An arginine stood out in the binding site of the target, a bacterial thioredoxin-like fold domain-containing protein, placing a positive charge beside a largely helical surface rich in aromatic and aliphatic side chains. All structures and binding outcomes described here were predicted by computation, not measured.

Target sequence: MDAVAYIDAEVIGFVNDTLVPLRLAAADPLLGPRYRIKWTPTLLILDAEGVEQYRTLGFYPPQELIPSLLLGIGKARFNQPDRPAACDCFSSIIDRYPASPQAPEALYLNGVSRYIETHDVANLVAIYDRLAAGYPDSPWLTRADPYRLLKK

Starting minibinder, 92 residues: NRLEEFQAFKGRFDPETFTFTIDLSAIEDDEDREELLEELKNSGYEGVEISLDADGNLVVTLDPDADEEVIKKALALIQADVAYYSEMRQAQ

Folding the sequences together gives this model.
């Protein structure tokens, strides 16, 4: 089994959209020793100079890795600016990784972004309503509490 | 003072000046602070006046004669605009 065999289709799709993917055979005689690959599967994230930035050993479900990457990329896209792509990142966390720790933050940021774009206060009220329904123990619900005052 | 009941809002209330001060240090770009200020002024929130102090913080001056619910709604909307600038535009 090479290191790429650990990566499921969902992670591969995300990586192809945001990173330059590289697959290595676990027995690769040059790169295996260079990055000290002792276990399979191993996921590495490298910079353009080949310097290791992140490593996971063994199985990590996509539910833990992808939402954290999506949140950071969503914020970065917002600042490029590419606001539709930023909202797509946040919506993807909400829709596909609703059990992730990042989901309530993504819900909050998505609603604020939509309010800024439309000036429709319903987007802020929806933040509160959706957080209260799905994430009642989240500190993001506490931050959204004032938005309930905007109901008609 | 019932305005102290605004605990859910981020900021510090001063009952002597009737102002609510919001720390904008997370918004490092002066152009973003000025854009935020202009956006808030153009929104025309009733019962409040909005300015920047000498330290670059947002100062919301509350009209003591305005309806408390109107002021609370204005503060909620101001918090959303601040969150947008602090959480999104300064994530670099």
């Amino acid at each position: 089994m090479d290191a790429v065999a650990y990566i499921d289709a969902e992670v591969i799709g995300f990586v192809n959209d945001t990173l330059v993917p590289l697959r290595l055979a676990a027995a690769d005689p040059l790169l295996g020793p260079r990055y000290r690959i002792k276990w399979t599967p191993t996921l590495l994230i490298l910079d353009a100079e080949g310097v290791e930035q992140y490593r996971t050993l063994g199985f990590y479900p996509p539910q833990e890795l992808i939402p954290s990457l999506l949140l950071g990329i969503g914020k970065a896209r917002f600042n490029q600016p590419d606001r539709p792509a930023a909202c797509d990142c946040f919506s993807s966390i909400i829709d596909r990784y609703p059990a992730s720790p990042q989901a309530p933050e993504a819900l909050y940021l998505n609603g604020v972004s939509r309010y800024i774009e439309t000036h429709d206060v319903a987007n802020l009220v929806a933040i509160y309503d959706r957080l209260a329904a799905g994430y009642p123990d989240s500190p993001w619900l506490t931050r959204a509490d004032p938005y309930r005052l905007l109901k008609k | 003072n019932r305005l102290e009941e605004f605990q859910a809002f981020k900021g510090r209330f001063d009952p002597e000046t009737f102002t609510f001060t919001i720390d904008l240090s997370a918004i490092e770009d002066d152009e973003d602070r000025e854009e935020l200020l202009e956006e808030l002024k153009n929104s025309g929130y009733e019962g409040v006046e909005i300015s920047l102090d000498a330290d670059g913080n947002l100062v919301v001056t509350l009209d003591p004669d305005a309806d408390e619910e109107v002021i609370k709604k204005a503060l909620a909307l101001i918090q959303a605009d601040v969150a947008y600038y602090s959480e999104m535009r300064q994530a670099q």

That arginine, target R143, formed a salt bridge with E87 on the binder's second helix, which supplied most of the interface. All substitutions were made in the binder, and each mutant was compared with the incumbent, the best design up to that point.

L77N + Y84F altered two residues of the second helix. L77 had rested against target Y115, V121 and L150, while Y84 had contacted target F78 and I116 and hydrogen-bonded to R83. The mutant was computed to be strongly unfavorable, and no reliable complex was predicted. A polar amide probably suited the leucine's hydrophobic surroundings poorly, although the two effects could not be separated.

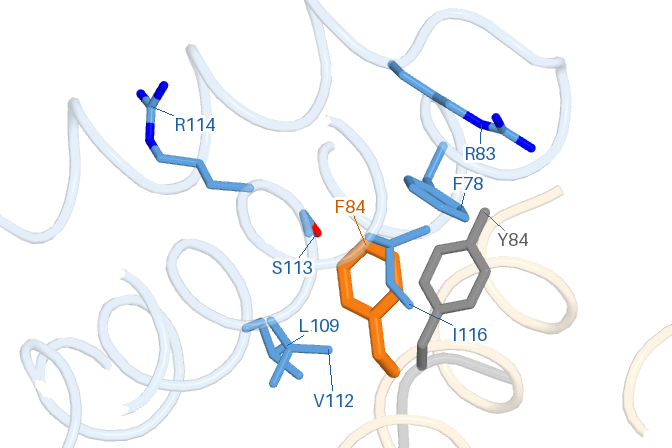
Y84F overlaid on the earlier pose, with the old side chain in gray, the new one in orange and target residues, including F78, R83 and I116, in blue. Each close-up shows one of several predicted models, with close polar atoms joined by dashes; the description keeps to bonds found in a majority of the models.

In A80L + D81E, the alanine had sat against target Y115, L124 and Y147, and the aspartate had only grazed target Y115 and I116. This pair was computed to be highly unfavorable. The binder could not be placed with confidence, plausibly because leucine needed more room than the alanine's recess offered.

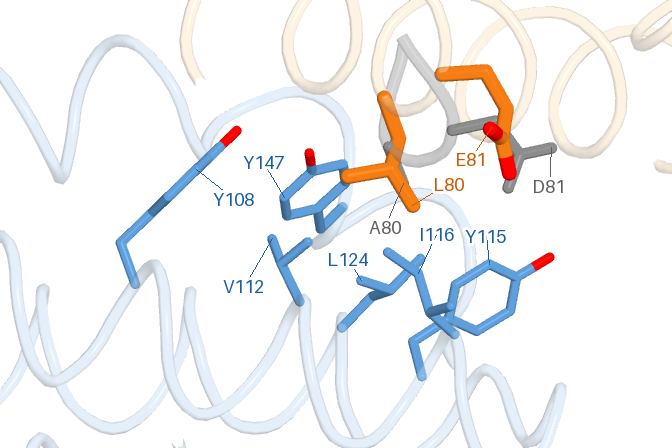
A80L + D81E near target Y115, I116, L124 and Y147.

E39D + E87K changed a first-helix glutamate without persistent target contact, along with the salt-bridging glutamate, which also lay against target L109 and near E105. The result was computed to be strongly unfavorable. K87 still touched L109, and binder Y84 gained contact with target R83 and S113, but a positive charge now faced R143. Repulsion in place of a salt bridge was the likely cause.

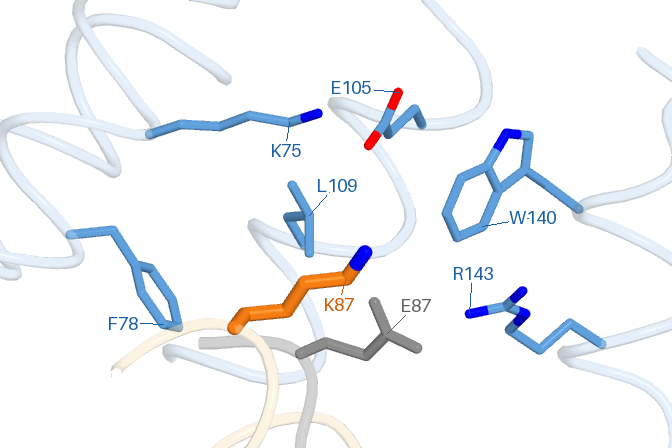
E87K with target E105, L109, W140 and R143.

E5H + D32M replaced acidic residues in the N-terminal loop and first helix, neither in steady contact with the target. The mutant was computed to be favorable and became the incumbent. Neither new side chain engaged the target, so the contacts did not explain the gain.

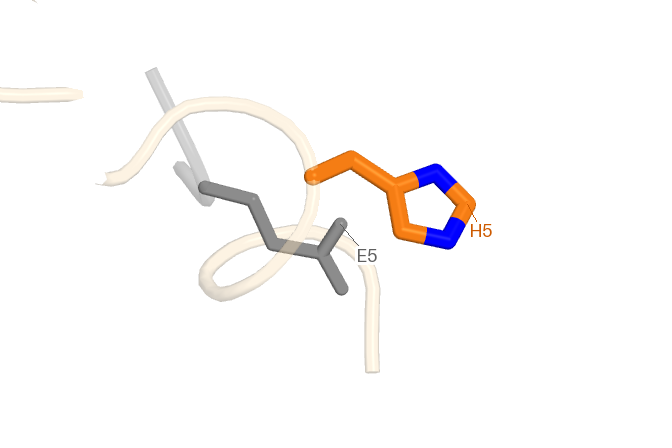
E5H, with no target residue close enough to be drawn.

Y84R + E87S returned to the second helix. Y84 lay against target F78 and I116, now without its R83 hydrogen bond, and E87 had added a backbone hydrogen bond with target K75 to its earlier contacts. Computed to be markedly unfavorable, the mutant gave no dependable binding geometry. Removing aromatic packing and the salt bridge together probably undermined this end of the interface.

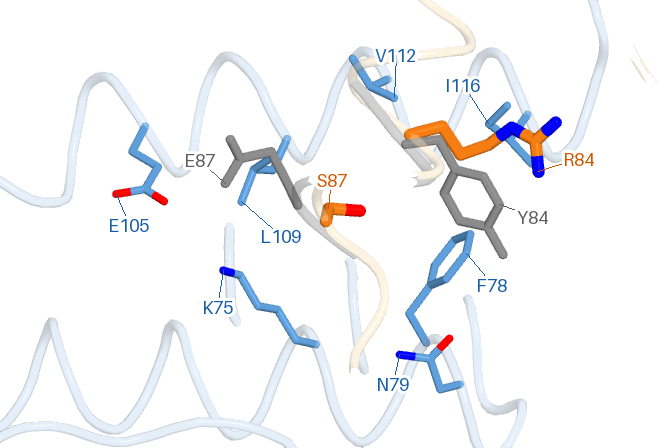
Y84R + E87S overlaid on the earlier pose, near target K75, F78, L109 and I116.

In K73Q + D81N, the lysine had contacted target L150 and the aspartate had brushed target Y115 and I116. The pair was computed to be favorable and was carried forward. Both new residues kept those contacts, while binder K10 no longer lay near target R143. Relief of that repulsion may have helped, but neither substitution could be credited alone.

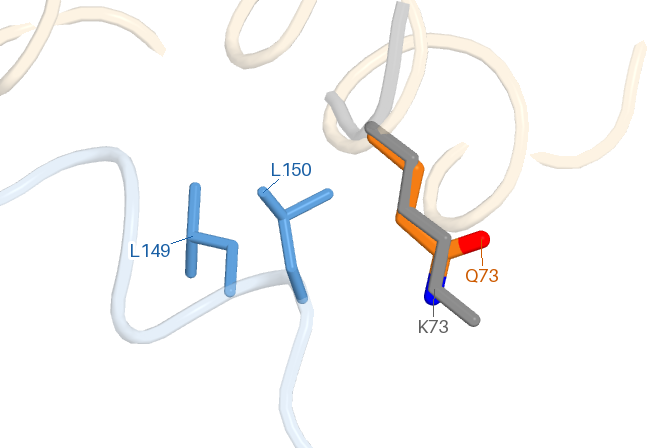
K73Q beside target L149 and L150.

Y45K + Q90E involved two loop residues: Y45 had skimmed target Y115, and Q90 had leaned on target N79. These substitutions were computed to be unfavorable. Neither new residue maintained contact with the target, and that peripheral loss apparently outweighed a new contact between binder Y84 and target S113.

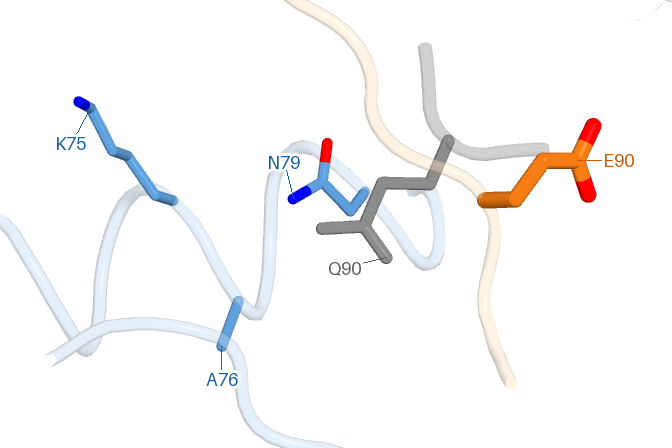
Q90E with target K75, A76 and N79.

Y84W + M88N changed the tyrosine on target F78 and I116 and a methionine that nestled against target F78, F90 and L109, with a backbone hydrogen bond to N79. The combination was computed to be strongly unfavorable, leaving no credible model of the complex. Asparagine was probably too short and polar for that hydrophobic patch, and the larger indole may also have fitted poorly.

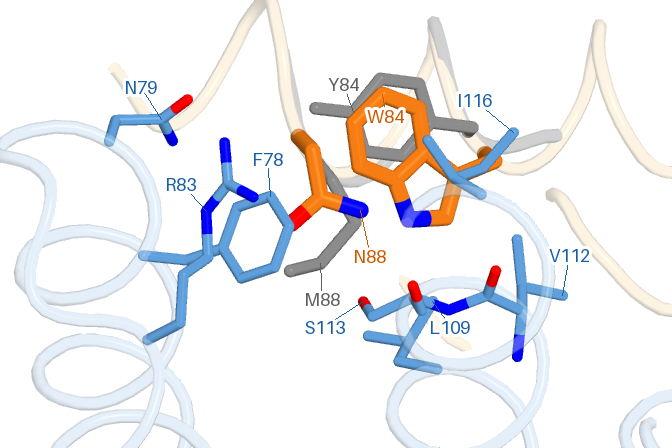
Y84W + M88N overlaid on the earlier pose, near target F78, N79, L109 and I116.

Before Q73K + N81Y, the glutamine had touched target L150 and the asparagine had scarcely reached target Y115 and I116. The mutant was computed to be about neutral, so the incumbent stayed. K73 retained the L150 contact, Y81 packed against Y115 and I116 and hydrogen-bonded to target H119, and binder E87 reached target W140. The added contacts brought no evident predicted benefit.

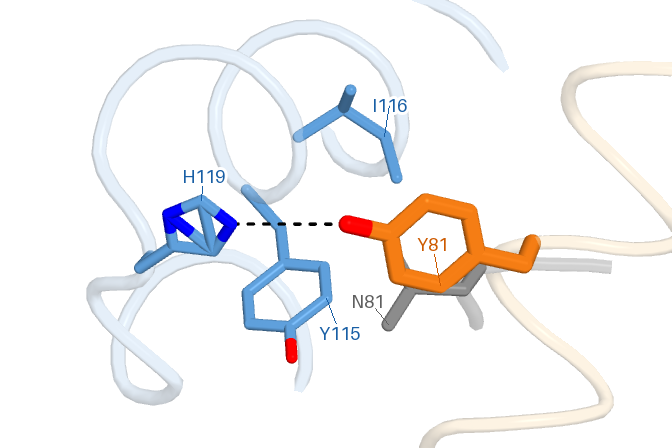
N81Y with target Y115, I116 and H119.

A8S + Q79G replaced a loop alanine in marginal contact with target D145 and P146 and a second-helix glutamine that grazed target P146 and Y147. The effect was computed to be essentially neutral, and the pair was not kept. S8 contacted target T142 and R143 and hydrogen-bonded to the T142 backbone, while G79 only brushed Y147. Binder H5 engaged target D145 and L149, and binder F6 reached P146, but binder F9 left L149. That loss, or glycine's low helix propensity, may have offset the gains.

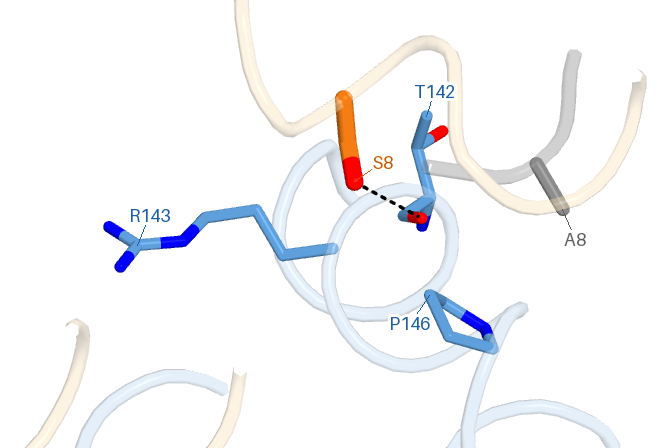
A8S near target T142, R143 and P146, with the old binder overlaid on the new pose.

In E39L + Y84F, the glutamate had lightly touched target H119, and the tyrosine had rested on target F78 and I116. This mutant was computed to be unfavorable. L39 made no lasting contact, whereas F84 kept both partners and added target V112. The contacts offered no clear explanation, since the incumbent already lacked the tyrosine's hydrogen bond to target R83.

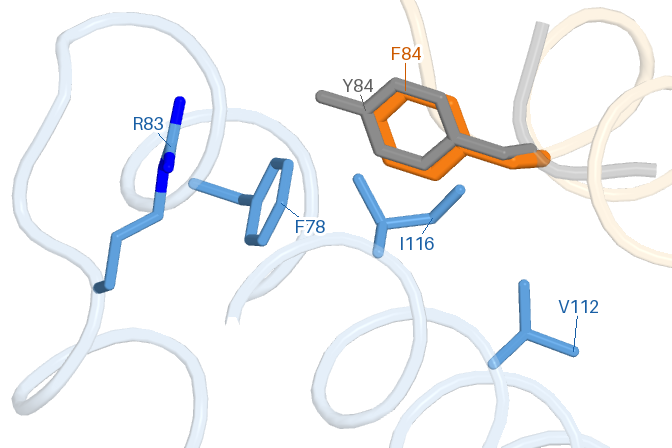
Y84F with target F78, R83, V112 and I116.

A76W + A80W enlarged two second-helix alanines, the first facing target P146 and L150 and the second target Y115, L124 and Y147. The change was computed to be highly unfavorable. No trustworthy complex emerged, most likely because the indole rings could not fit where the helix approached the target so closely.

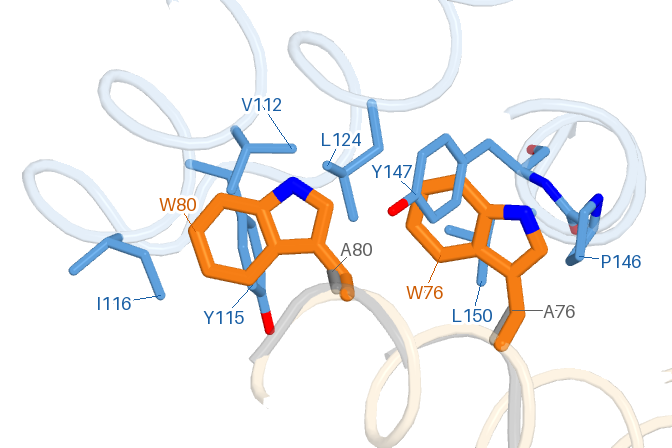
A76W + A80W overlaid on the earlier pose, near target Y115, L124, P146, Y147 and L150.

Y84F + E87G altered the tyrosine contacting target F78 and I116 and the glutamate contacting target L109 and R143. Together they were computed to be strongly unfavorable. F84 additionally reached target R83, V112 and S113, but G87 held no steady contact. The penalty exceeded that of E39L + Y84F, suggesting a cost from losing the salt bridge or placing glycine in the helix.

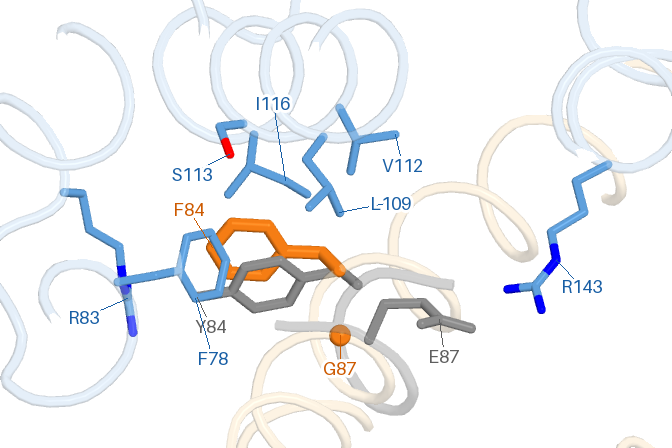
Y84F + E87G with target F78, L109, I116 and R143.

A76W + S86Q replaced the alanine against target P146 and L150 and a serine at the fringe of target R143. The mutant was computed to be markedly unfavorable, and its position on the target was uncertain. Both mutants carrying W76 thus fared alike, consistent with crowding, although A76W was never tested alone.

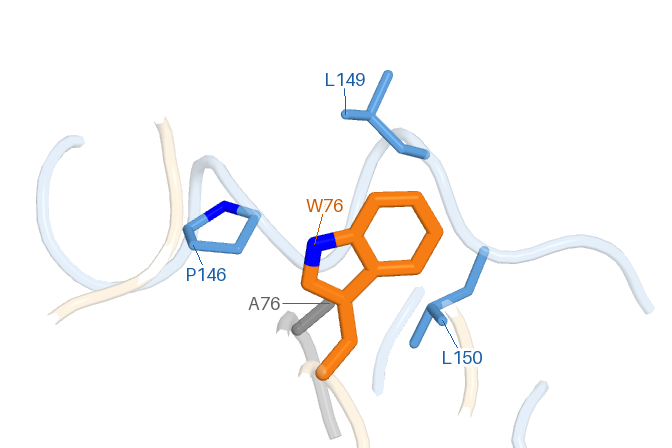
A76W beside target P146, L149 and L150.

In S86E + M88Y, the serine had just reached target R143, and the methionine had contacted target F78, N79, F90 and L109. The pair was computed to be unfavorable. E86 formed no persistent contact, although binder E87 gained one with F78. Y88 lay against F78 and N79 but lost F90, L109 and the backbone hydrogen bond, suggesting that a rigid ring could not follow the flexible methionine into the patch.

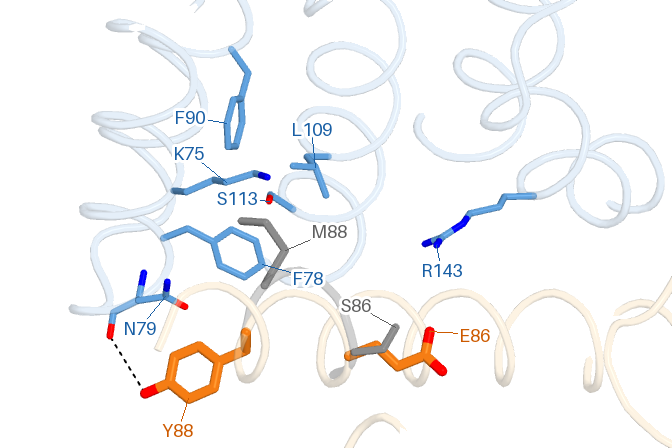
S86E + M88Y with target F78, N79, F90, L109 and R143.

A8V + Q73K changed the loop alanine that skirted target D145 and P146 and the glutamine on target L150. Computed to be favorable, this mutant became the incumbent. V8 had no steady contact and K73 kept L150. Elsewhere, binder F9 moved from target P146 and L149 to R143, binder F6 settled against L149, and binder Q79 hydrogen-bonded to target Y147. The benefit may therefore have been indirect, arising from a rearranged N-terminal loop.

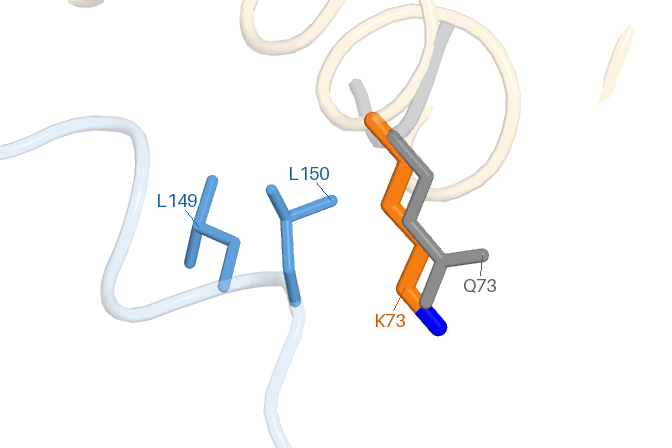
Q73K beside target L149 and L150.

This last incumbent was the best design overall and was computed to be far more favorable than the start, with a confidently predicted interface. It carried E5H + A8V + D32M + D81N, position 73 having returned to lysine.

Final sequence: NRLEHFQVFKGRFDPETFTFTIDLSAIEDDEMREELLEELKNSGYEGVEISLDADGNLVVTLDPDADEEVIKKALALIQANVAYYSEMRQAQ

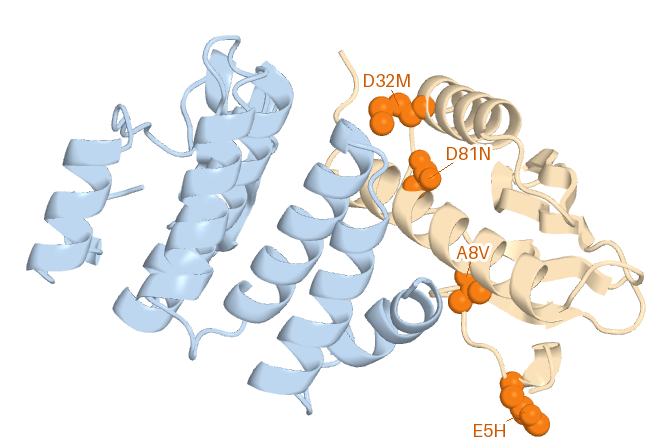
The final complex, with the target in pale blue, the binder in pale orange and side chains that differ from the start as orange spheres.

The predictions favored a binder whose second helix kept its original contact face. That meant small residues at binder positions 76 and 80, against target P146, Y147 and Y115, and a hydrophobic residue such as leucine at 77, against target Y115 and L150. Farther along, they favored tyrosine at 84 on target F78 and I116, glutamate at 87 to pair with target R143, and flexible, nonpolar methionine at 88 to reach target F78, F90 and L109. Because substitutions came in pairs, these individual preferences remained inferences.

The changes to avoid, on the same predictions, were bulk at binder positions 76 or 80, polar side chains at 77 or 88, replacement of Y84 even by another aromatic residue, and removal or reversal of the charge at 87. Predicted gains came from substitutions at the rim of the interface or away from it, which together removed three acidic side chains, whereas simply adding contacts did not reliably improve computed binding.